The starting design is a nanobody that lies across helices and loops of bovine interleukin-2, touching it with all three CDRs and part of the framework.

Target sequence: APTSSSTGNTMKEVKSLLLDLQLLLEKVKNPENLKLSRMHTFDFYVPKVNATELKHLKCLLEELKLLEEVLNLAPSKNLNPREIKDSMDNIKRIVLELQGSETRFTCEYDDATVNAVEFLNKWITFCQSIYSTMT

Starting nanobody: ELQLVESGGGLVQAGGSLTVSCAASGFTPDTPYSHWSRQAPGKERELVATIRRDGRKFYADTVKGRFTISRDNAKNTLYLQMNSLKPEDTAMYYCARFVSDENFLLYWGQGTQVTVSG

Here is the predicted structure of the unmutated complex.
Amino acid sequence: APTSSSTGNTMKEVKSLLLDLQLLLEKVKNPENLKLSRMHTFDFYVPKVNATELKHLKCLLEELKLLEEVLNLAPSKNLNPREIKDSMDNIKRIVLELQGSETRFTCEYDDATVNAVEFLNKWITFCQSIYSTMT
Amino acid sequence: ELQLVESGGGLVQAGGSLTVSCAASGFTPDTPYSHWSRQAPGKERELVATIRRDGRKFYADTVKGRFTISRDNAKNTLYLQMNSLKPEDTAMYYCARFVSDENFLLYWGQGTQVTVSG
């Protein structure tokens, strides 16, 4: 069985995750989304990751659900809740497919928190690092 | 059966205090986070306060310094202590609990009404 096909599928899923996170970042950064300016008052934990391993992606999901709630509960005239839900569902699907059969892993988080923009940037950087180790 | 029931709402005068509670039944005590949200008539629901598994707390700017979220794990109950209440705090208050299972679901209560009169 070709192992390059399995590696190529993983690379496609990591790239798809990266694109979804970048789309979400653009929504959060868009100045026309006035309610998102209030996200500076709501902070997110960033996981302690010391290696570029897929198992750490699980830690994204717990914080991402909080981000989804913040985006859906903040007042906004320009943010489509359906688009947010679809992006979050797709990210969840990809992360669950990528993390494999790891059965014991506990997410550890830094004491410091970051805003939503910094949160997304850190995870985008993490995904970029994972992608580069596969090439 | 998983159930969240809010209580403790009522009528209070501006400048007063009120504590609302959210009793959880059927849930395990371990949750990544729980929160209080509120919805005033004709307005969108807004996030008020969050408490994380490790006890860290976050508040909306509109309530920071006046509201305190807390929990009692032994009673499986979430609290929101509201001080220096304003008419703008009038809303239905909802609690929610995240369950970190394979479905990653957020559960909601039915709400408790808080009315602040001038």
């Amino acid at each position: 069985a070709p192992t390059s096909s399995s590696t190529g599928n993983t690379m496609k899923e990591v790239k798809s995750l990266l694109l979804d996170l970048q789309l979400l970042l653009e929504k959060v950064k868009n100045p026309e989304n006035l309610k998102l300016s209030r996200m500076h008052t709501f902070d997110f934990y960033v996981p302690k990751v010391n290696a570029t391993e897929l198992k750490h992606l699980k830690c994204l999901l717990e914080e991402l659900k909080l981000l989804e709630e913040v985006l859906n509960l903040a007042p906004s005239k320009n943010l489509n809740p359906r688009e947010i839900k679809d992006s979050m569902d797709n990210i969840k699907r990809i992360v669950l497919e990528l993390q494999g059969s790891e059965t014991r892993f506990t997410c550890e988080y830094d004491d410091a928190t970051v805003n939503a923009v910094e949160f997304l940037n850190k995870w985008i950087t993490f995904c970029q690092s994972i992608y580069s180790t596969m090439t | 059966e998983l159930q969240l029931v809010e209580s403790g709402g009522g009528l209070v005068q501006a400048g007063g205090s009120l504590t609302v509670s959210c009793a959880a039944s059927g849930f395990t005590p371990d949750t990544p986070y729980s929160h209080w949200s509120r919805q005033a008539p004709g307005k969108e629901r807004e996030l008020v306060a969050t408490i994380r598994r490790d006890g860290r707390k976050f508040y909306a700017d509109t309530v920071k310094g006046r509201f305190t979220i807390s929990r009692d794990n032994a009673k499986n109950t979430l609290y929101l202590q509201m001080n220096s209440l304003k008419p703008e705090d009038t809303a239905m208050y909802y609690c929610a609990r995240f369950v970190s299972d394979e479905n990653f679901l957020l559960y909601w209560g039915q709400g408790t009404q808080v009315t602040v009169s001038g």

Numbering is sequential along each chain and follows no antibody scheme. The binder's CDR2 covers target F42, D43 and Y45 and forms a salt bridge with E63. CDR1 meets target L66, CDR3 reaches L61, E62, K65, E69 and K92, and the framework rests against F42 and L73. Every structure and verdict here is a computational prediction of the interface, with no laboratory measurement behind it. Each round alters the reference, meaning the best design so far.

Problem 1: What does P32→I do in CDR1?

Solution: It is predicted to improve binding and gives a new reference. Proline only grazes target E62, whereas isoleucine rests against it, probably filling the space better. Binder L106 also gains contact with target K65.

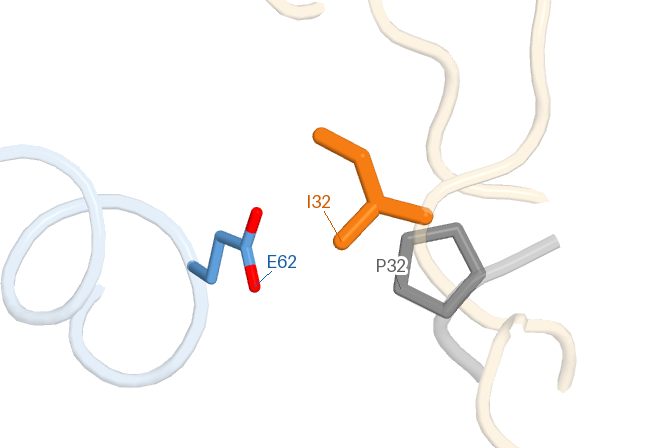
P32→I beside target E62, with the old side chain gray, the new one orange and the target blue. Each close-up shows one of several predicted models, with close polar atoms joined by dashes; some don't hold up in repeat predictions, and the text doesn't count them.

Problem 2: How does L106→Y fare in CDR3?

Solution: It ranks worse, so leucine stays. Leucine touches target K65 and E69, but tyrosine keeps only K65, and binder N103 loses its backbone hydrogen bond to target K92. The larger ring may unsettle the loop.

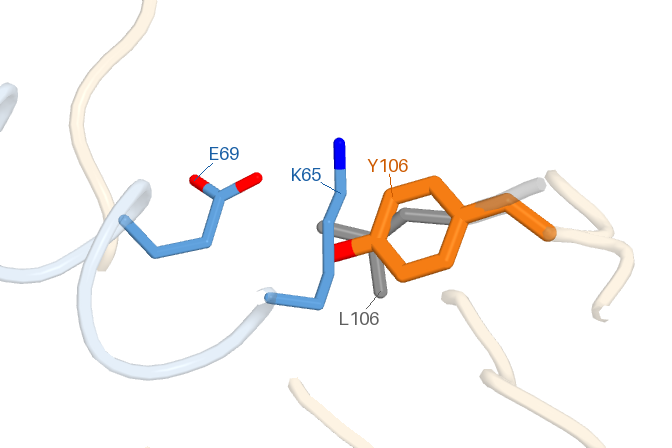
L106→Y with target K65 and E69.

Problem 3: What if Y33→M in CDR1 accompanies F58→H in CDR2?

Solution: The pair is predicted to be damaging and is dropped. In the reference, Y33 lies against target K65 and L66, and F58 against target F42. The variant cannot be placed reliably, and neither substitution can be blamed alone.

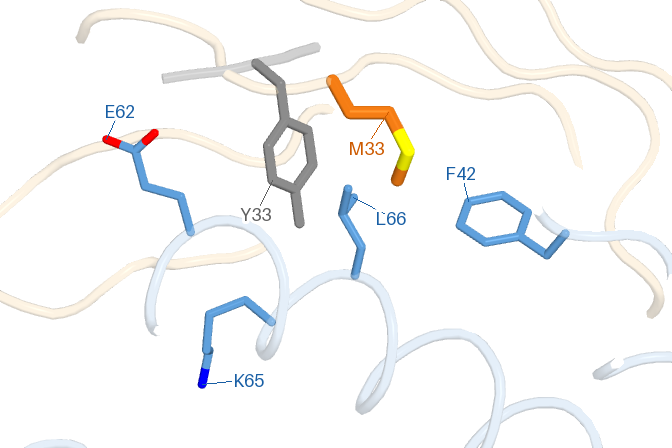
Y33→M with target F42, E62, K65 and L66.

Problem 4: And Y33→W by itself?

Solution: This probably ranks worse, and tyrosine is retained. Tryptophan still touches target K65 and hydrogen bonds to the backbone of E62, but gives up L66. New hydrogen bonds, here and elsewhere, may not repay that lost hydrophobic contact.

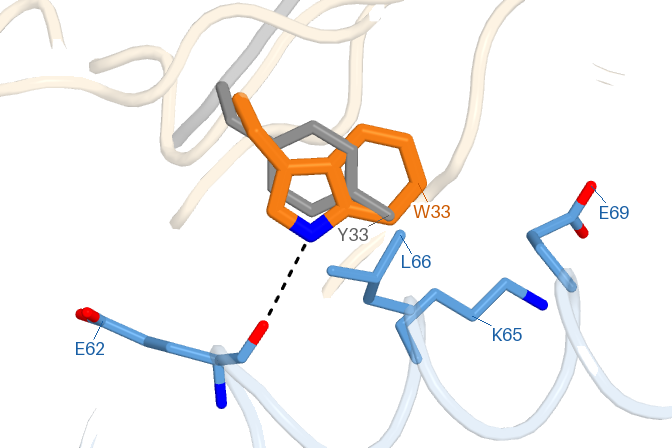
Y33→W among target E62, K65, L66 and E69.

Problem 5: What follows from R52→H in CDR2?

Solution: Binding is predicted to be impaired, so the reference stands. Arginine lies along target Y45 and forms a salt bridge with E63, while the histidine variant has no dependable placement. Histidine, shorter and mostly neutral, presumably cannot do both jobs.

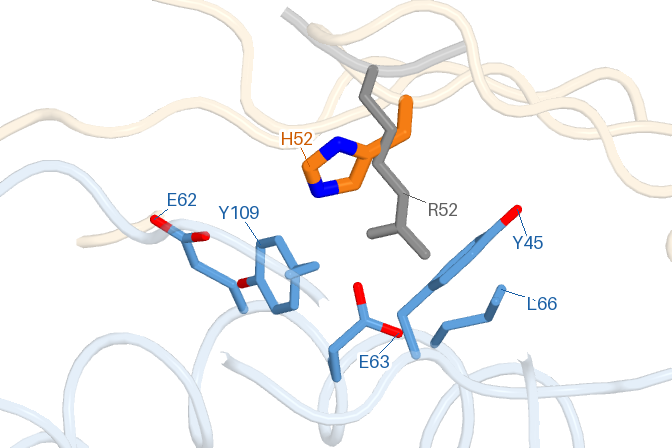
R52→H with target Y45, E62, E63, L66 and Y109.

Problem 6: Where does V99→T in CDR3 leave the design?

Solution: It is predicted to be tolerated, ranking about level, and is not adopted. Neither side chain holds a lasting target contact. Elsewhere, binder Y33 and H35 gain hydrogen bonds to target E69, and binder D30 pairs with target R104, while Y33 leaves target K65 and L66. These changes may cancel.

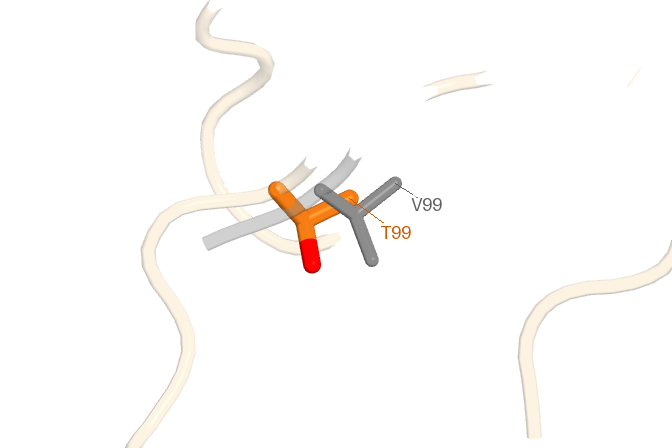
V99→T, with no target residue near enough to draw.

Problem 7: What happens with K57→T and F58→R together in CDR2?

Solution: The pair ranks better and is carried forward. Position 57 makes no steady contact before or after. R58 preserves the phenylalanine's contact with target F42 and adds hydrogen bonds to the backbone of T41 and D43, as a long chain tipped with donors can. Binder Y33 and H35 also bond to target E69. Arginine looks the likelier contributor, but this round does not separate the two.

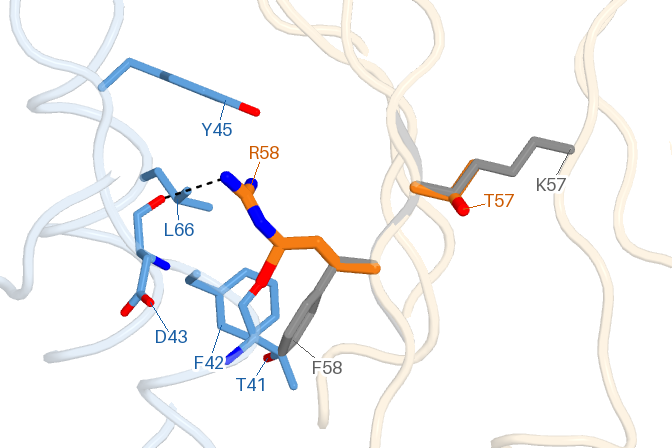
F58→R and K57→T near target T41, F42, D43, Y45 and L66, with the old binder laid onto the new pose.

Problem 8: How does CDR1 take I32→R?

Solution: The design ranks far worse, and isoleucine remains. Arginine turns the contact with target E62 into a salt bridge, but the binder shifts, and its Y33 and H35 lose their hydrogen bonds to target E69. Accommodating the long side chain seems to cost more than the charge pair returns.

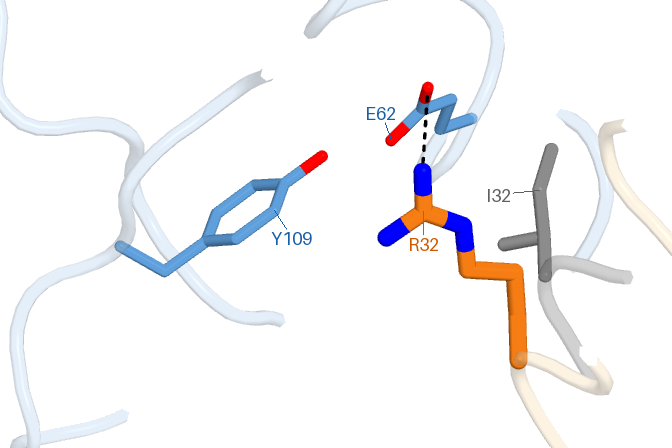
I32→R with target E62 and Y109.

Problem 9: What about L106→S in CDR3?

Solution: It is predicted to impair binding and is set aside. Serine scarcely reaches target K65 and E69, where leucine sits snugly, and binder contacts with target L66 and F42 also slip. Lysine and glutamate have nonpolar stems, which serine is probably too small and polar to cover.

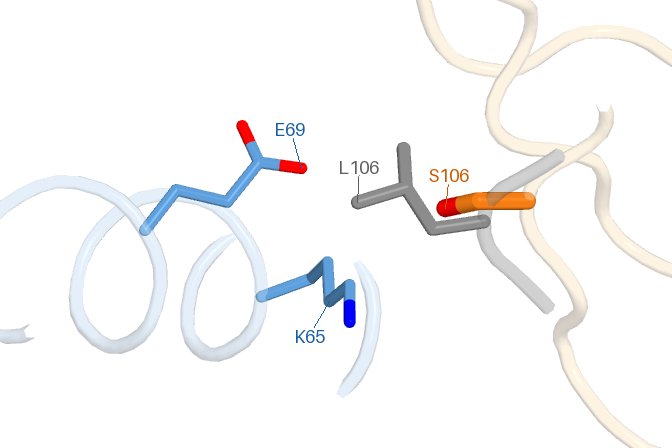
L106→S beside target K65 and E69.

Problem 10: What is the effect of F104→Y in CDR3?

Solution: It ranks slightly better and joins the reference. The ring keeps target L61 and L96 and now also touches K92, while binder R52 gains a salt bridge with target E62. Tyrosine may suit a hydrophobic patch with a polar rim.

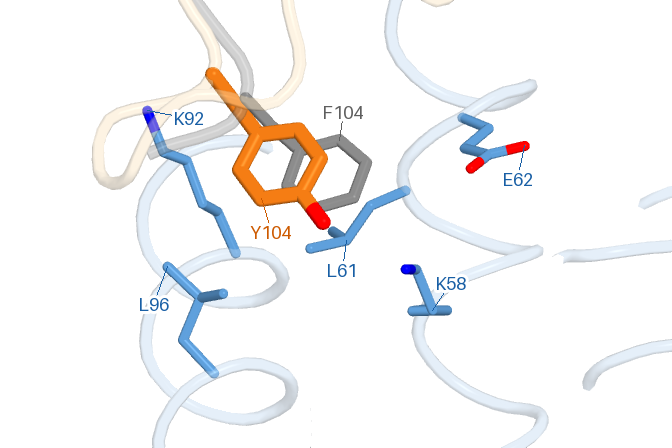
F104→Y among target K58, L61, E62, K92 and L96.

Problem 11: How does I32→Y compare in CDR1?

Solution: It is predicted to be severely damaging and is discarded. Isoleucine sits against target E62, but with tyrosine no trustworthy arrangement emerges. Together with the arginine result, this suggests limited room at position 32.

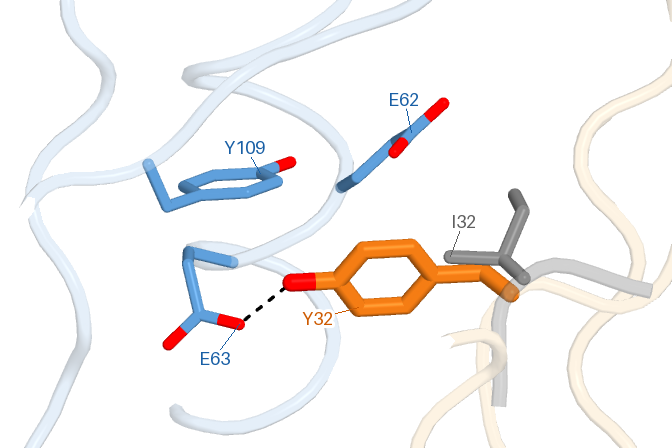
I32→Y with target E62, E63 and Y109.

Problem 12: What comes of H35→K in CDR1?

Solution: The variant ranks worse, so histidine stays. Its hydrogen bond to target E69 becomes a salt bridge with lysine, yet binder Y33 loses both its own bond to E69 and its contact with target L66. Lysine may disrupt the way two binder residues share one glutamate.

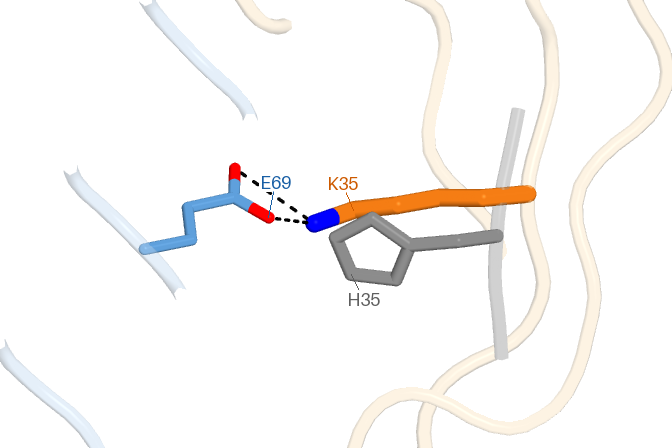
H35→K beside target E69.

Problem 13: What does R53→S do in CDR2?

Solution: It is predicted to be advantageous and is kept. Neither residue steadily touches the target, so direct contacts do not explain the gain. The effect may be indirect: binder Y33 gains a hydrogen bond to the backbone of target L66, binder R58 reaches that same leucine, and binder F98 meets target E62.

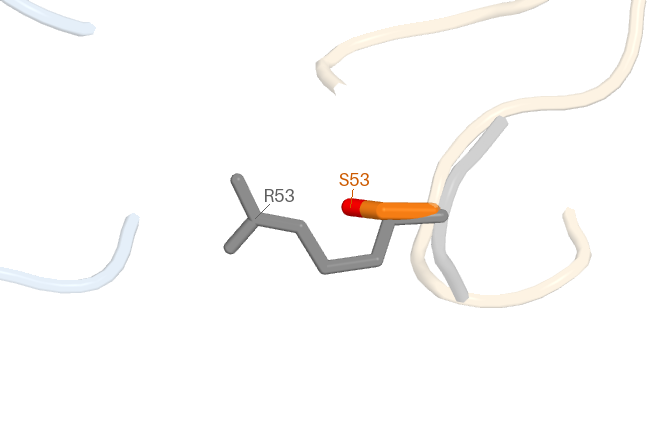
R53→S, with no target residue within drawing range.

Problem 14: How does F98→L fare in CDR3?

Solution: It ranks worse, leaving the reference unchanged. Phenylalanine spans target E62 and K65, whereas leucine reaches only K65. Binder Y33, Y104 and L106 lose contacts too, so the broad ring may help seat its neighbors.

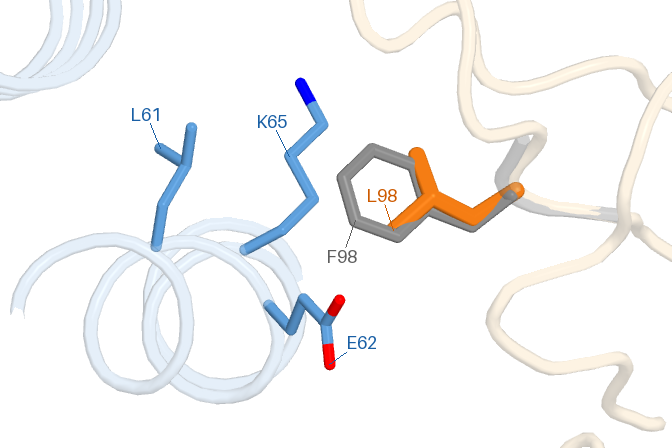
F98→L with target L61, E62 and K65.

Problem 15: What if CDR3 receives both F98→Q and N103→Q?

Solution: The pair is predicted to impair binding greatly and is rejected. Position 103 keeps its hydrogen bond to target K92, made through the binder's backbone. Q98 retains target K65 but loses E62, and binder Y33 loses contacts with target K65, L66 and E69. The missing ring is a plausible cause, although Q103 may contribute.

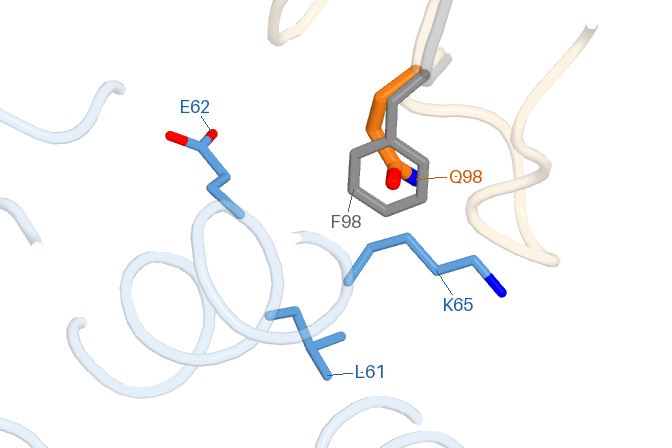
F98→Q near target L61, E62 and K65.

Problem 16: Where does L106→R in CDR3 rank?

Solution: Far worse, and leucine is kept. Arginine forms a salt bridge with target E69 but abandons K65. Binder Y33 loses its hydrogen bonds to target L66 and E69, and binder I32 leaves target E62. As with lysine at position 35, a new charge beside E69 appears to disturb existing partners.

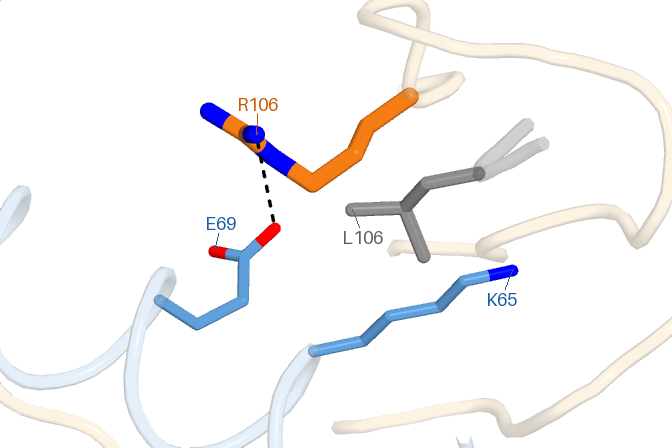
L106→R with target K65 and E69.

Problem 17: What follows from R56→M in CDR2?

Solution: It is predicted to be highly damaging, so arginine remains. Methionine still lies against target Y45 and Y109, but loses the salt bridge to D111 and the hydrogen bonds to the backbone of Y109 and D110. This target loop apparently needs arginine's charged tip as well as its length.

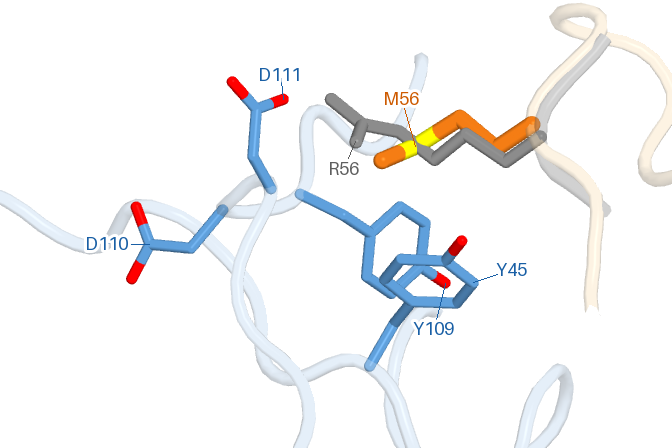
R56→M among target Y45, Y109, D110 and D111.

Problem 18: What do R52→W and R58→Y do together in CDR2?

Solution: They rank far worse and are not retained. In the reference, both arginines touch target Y45 and pair with E63, and R52 also pairs with target E62. The variant's position on the target is uncertain. Removing both charges from an acidic patch is a likely cause, though their shares are unknown.

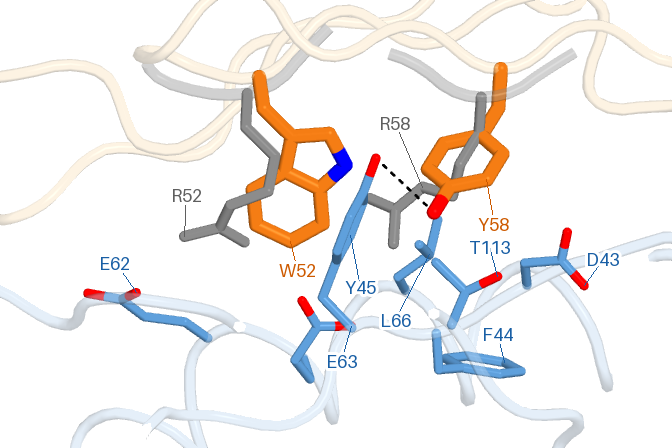
R58→Y and R52→W with target residues including D43, Y45, E62, E63 and L66.

Problem 19: And R58→H alone?

Solution: This is predicted to impair binding sharply, and the reference holds. Arginine touches target F42, Y45 and L66 while pairing with E63, but histidine yields no reliable complex. The single substitution supports a role for R58 itself, probably through reach and charge.

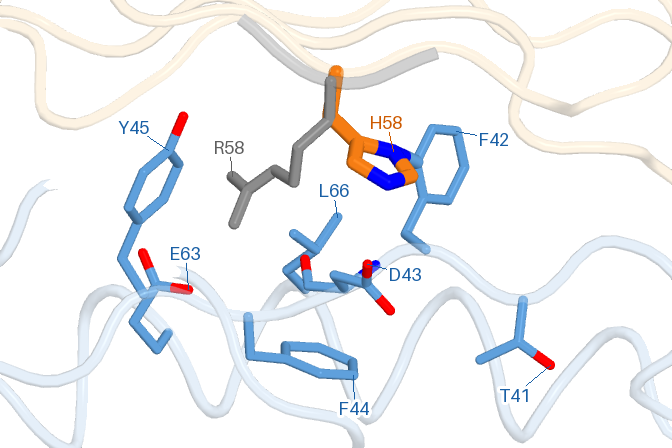
R58→H with target residues including F42, Y45, E63 and L66.

The best design overall carries P32→I, R53→S, K57→T, F58→R and F104→Y. It ranks far better than the start, and its interface is predicted with confidence.

Final nanobody: ELQLVESGGGLVQAGGSLTVSCAASGFTPDTIYSHWSRQAPGKERELVATIRSDGRTRYADTVKGRFTISRDNAKNTLYLQMNSLKPEDTAMYYCARFVSDENYLLYWGQGTQVTVSG

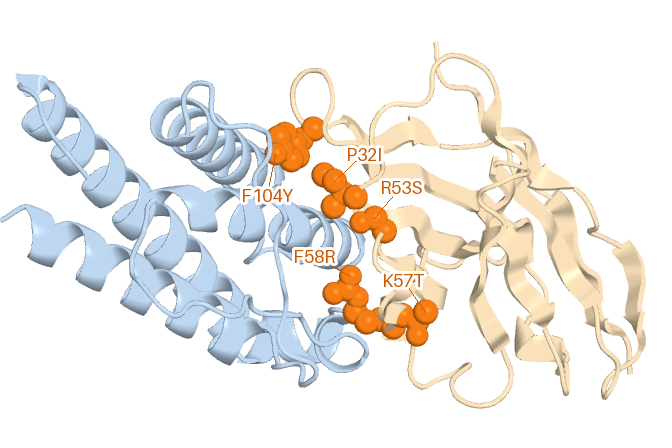
The whole final complex, with the target pale blue, the binder pale orange and side chains that differ from the start as orange spheres.

What, then, does this target want? The predictions favor arginines at binder positions 52, 56 and 58, lying against target Y45 while their tips meet the acidic E62, E63 and D111. Beside them, serine is preferred to arginine at 53, and T57 bonds to target Y45 through its own backbone.

Along the helices, the predictions favor close fit: a compact hydrophobic residue at binder 32, phenylalanine at 98 and leucine at 106 against target E62, K65 and E69. Tyrosine is narrowly preferred at 104, over target L61 and L96. Binder Y33 and H35 share target E69 through hydrogen bonds. The framework adds contacts with target R38, F42, L73 and P75, though no round tests those binder positions.

The predictions argue against bulk at 32, replacing the interface arginines or Y33, removing the ring at 98, and putting tyrosine or serine at 106. They also discourage offering every glutamate a positive partner: new salt bridges from positions 32, 35 and 106 each come with lost contacts and a worse ranking.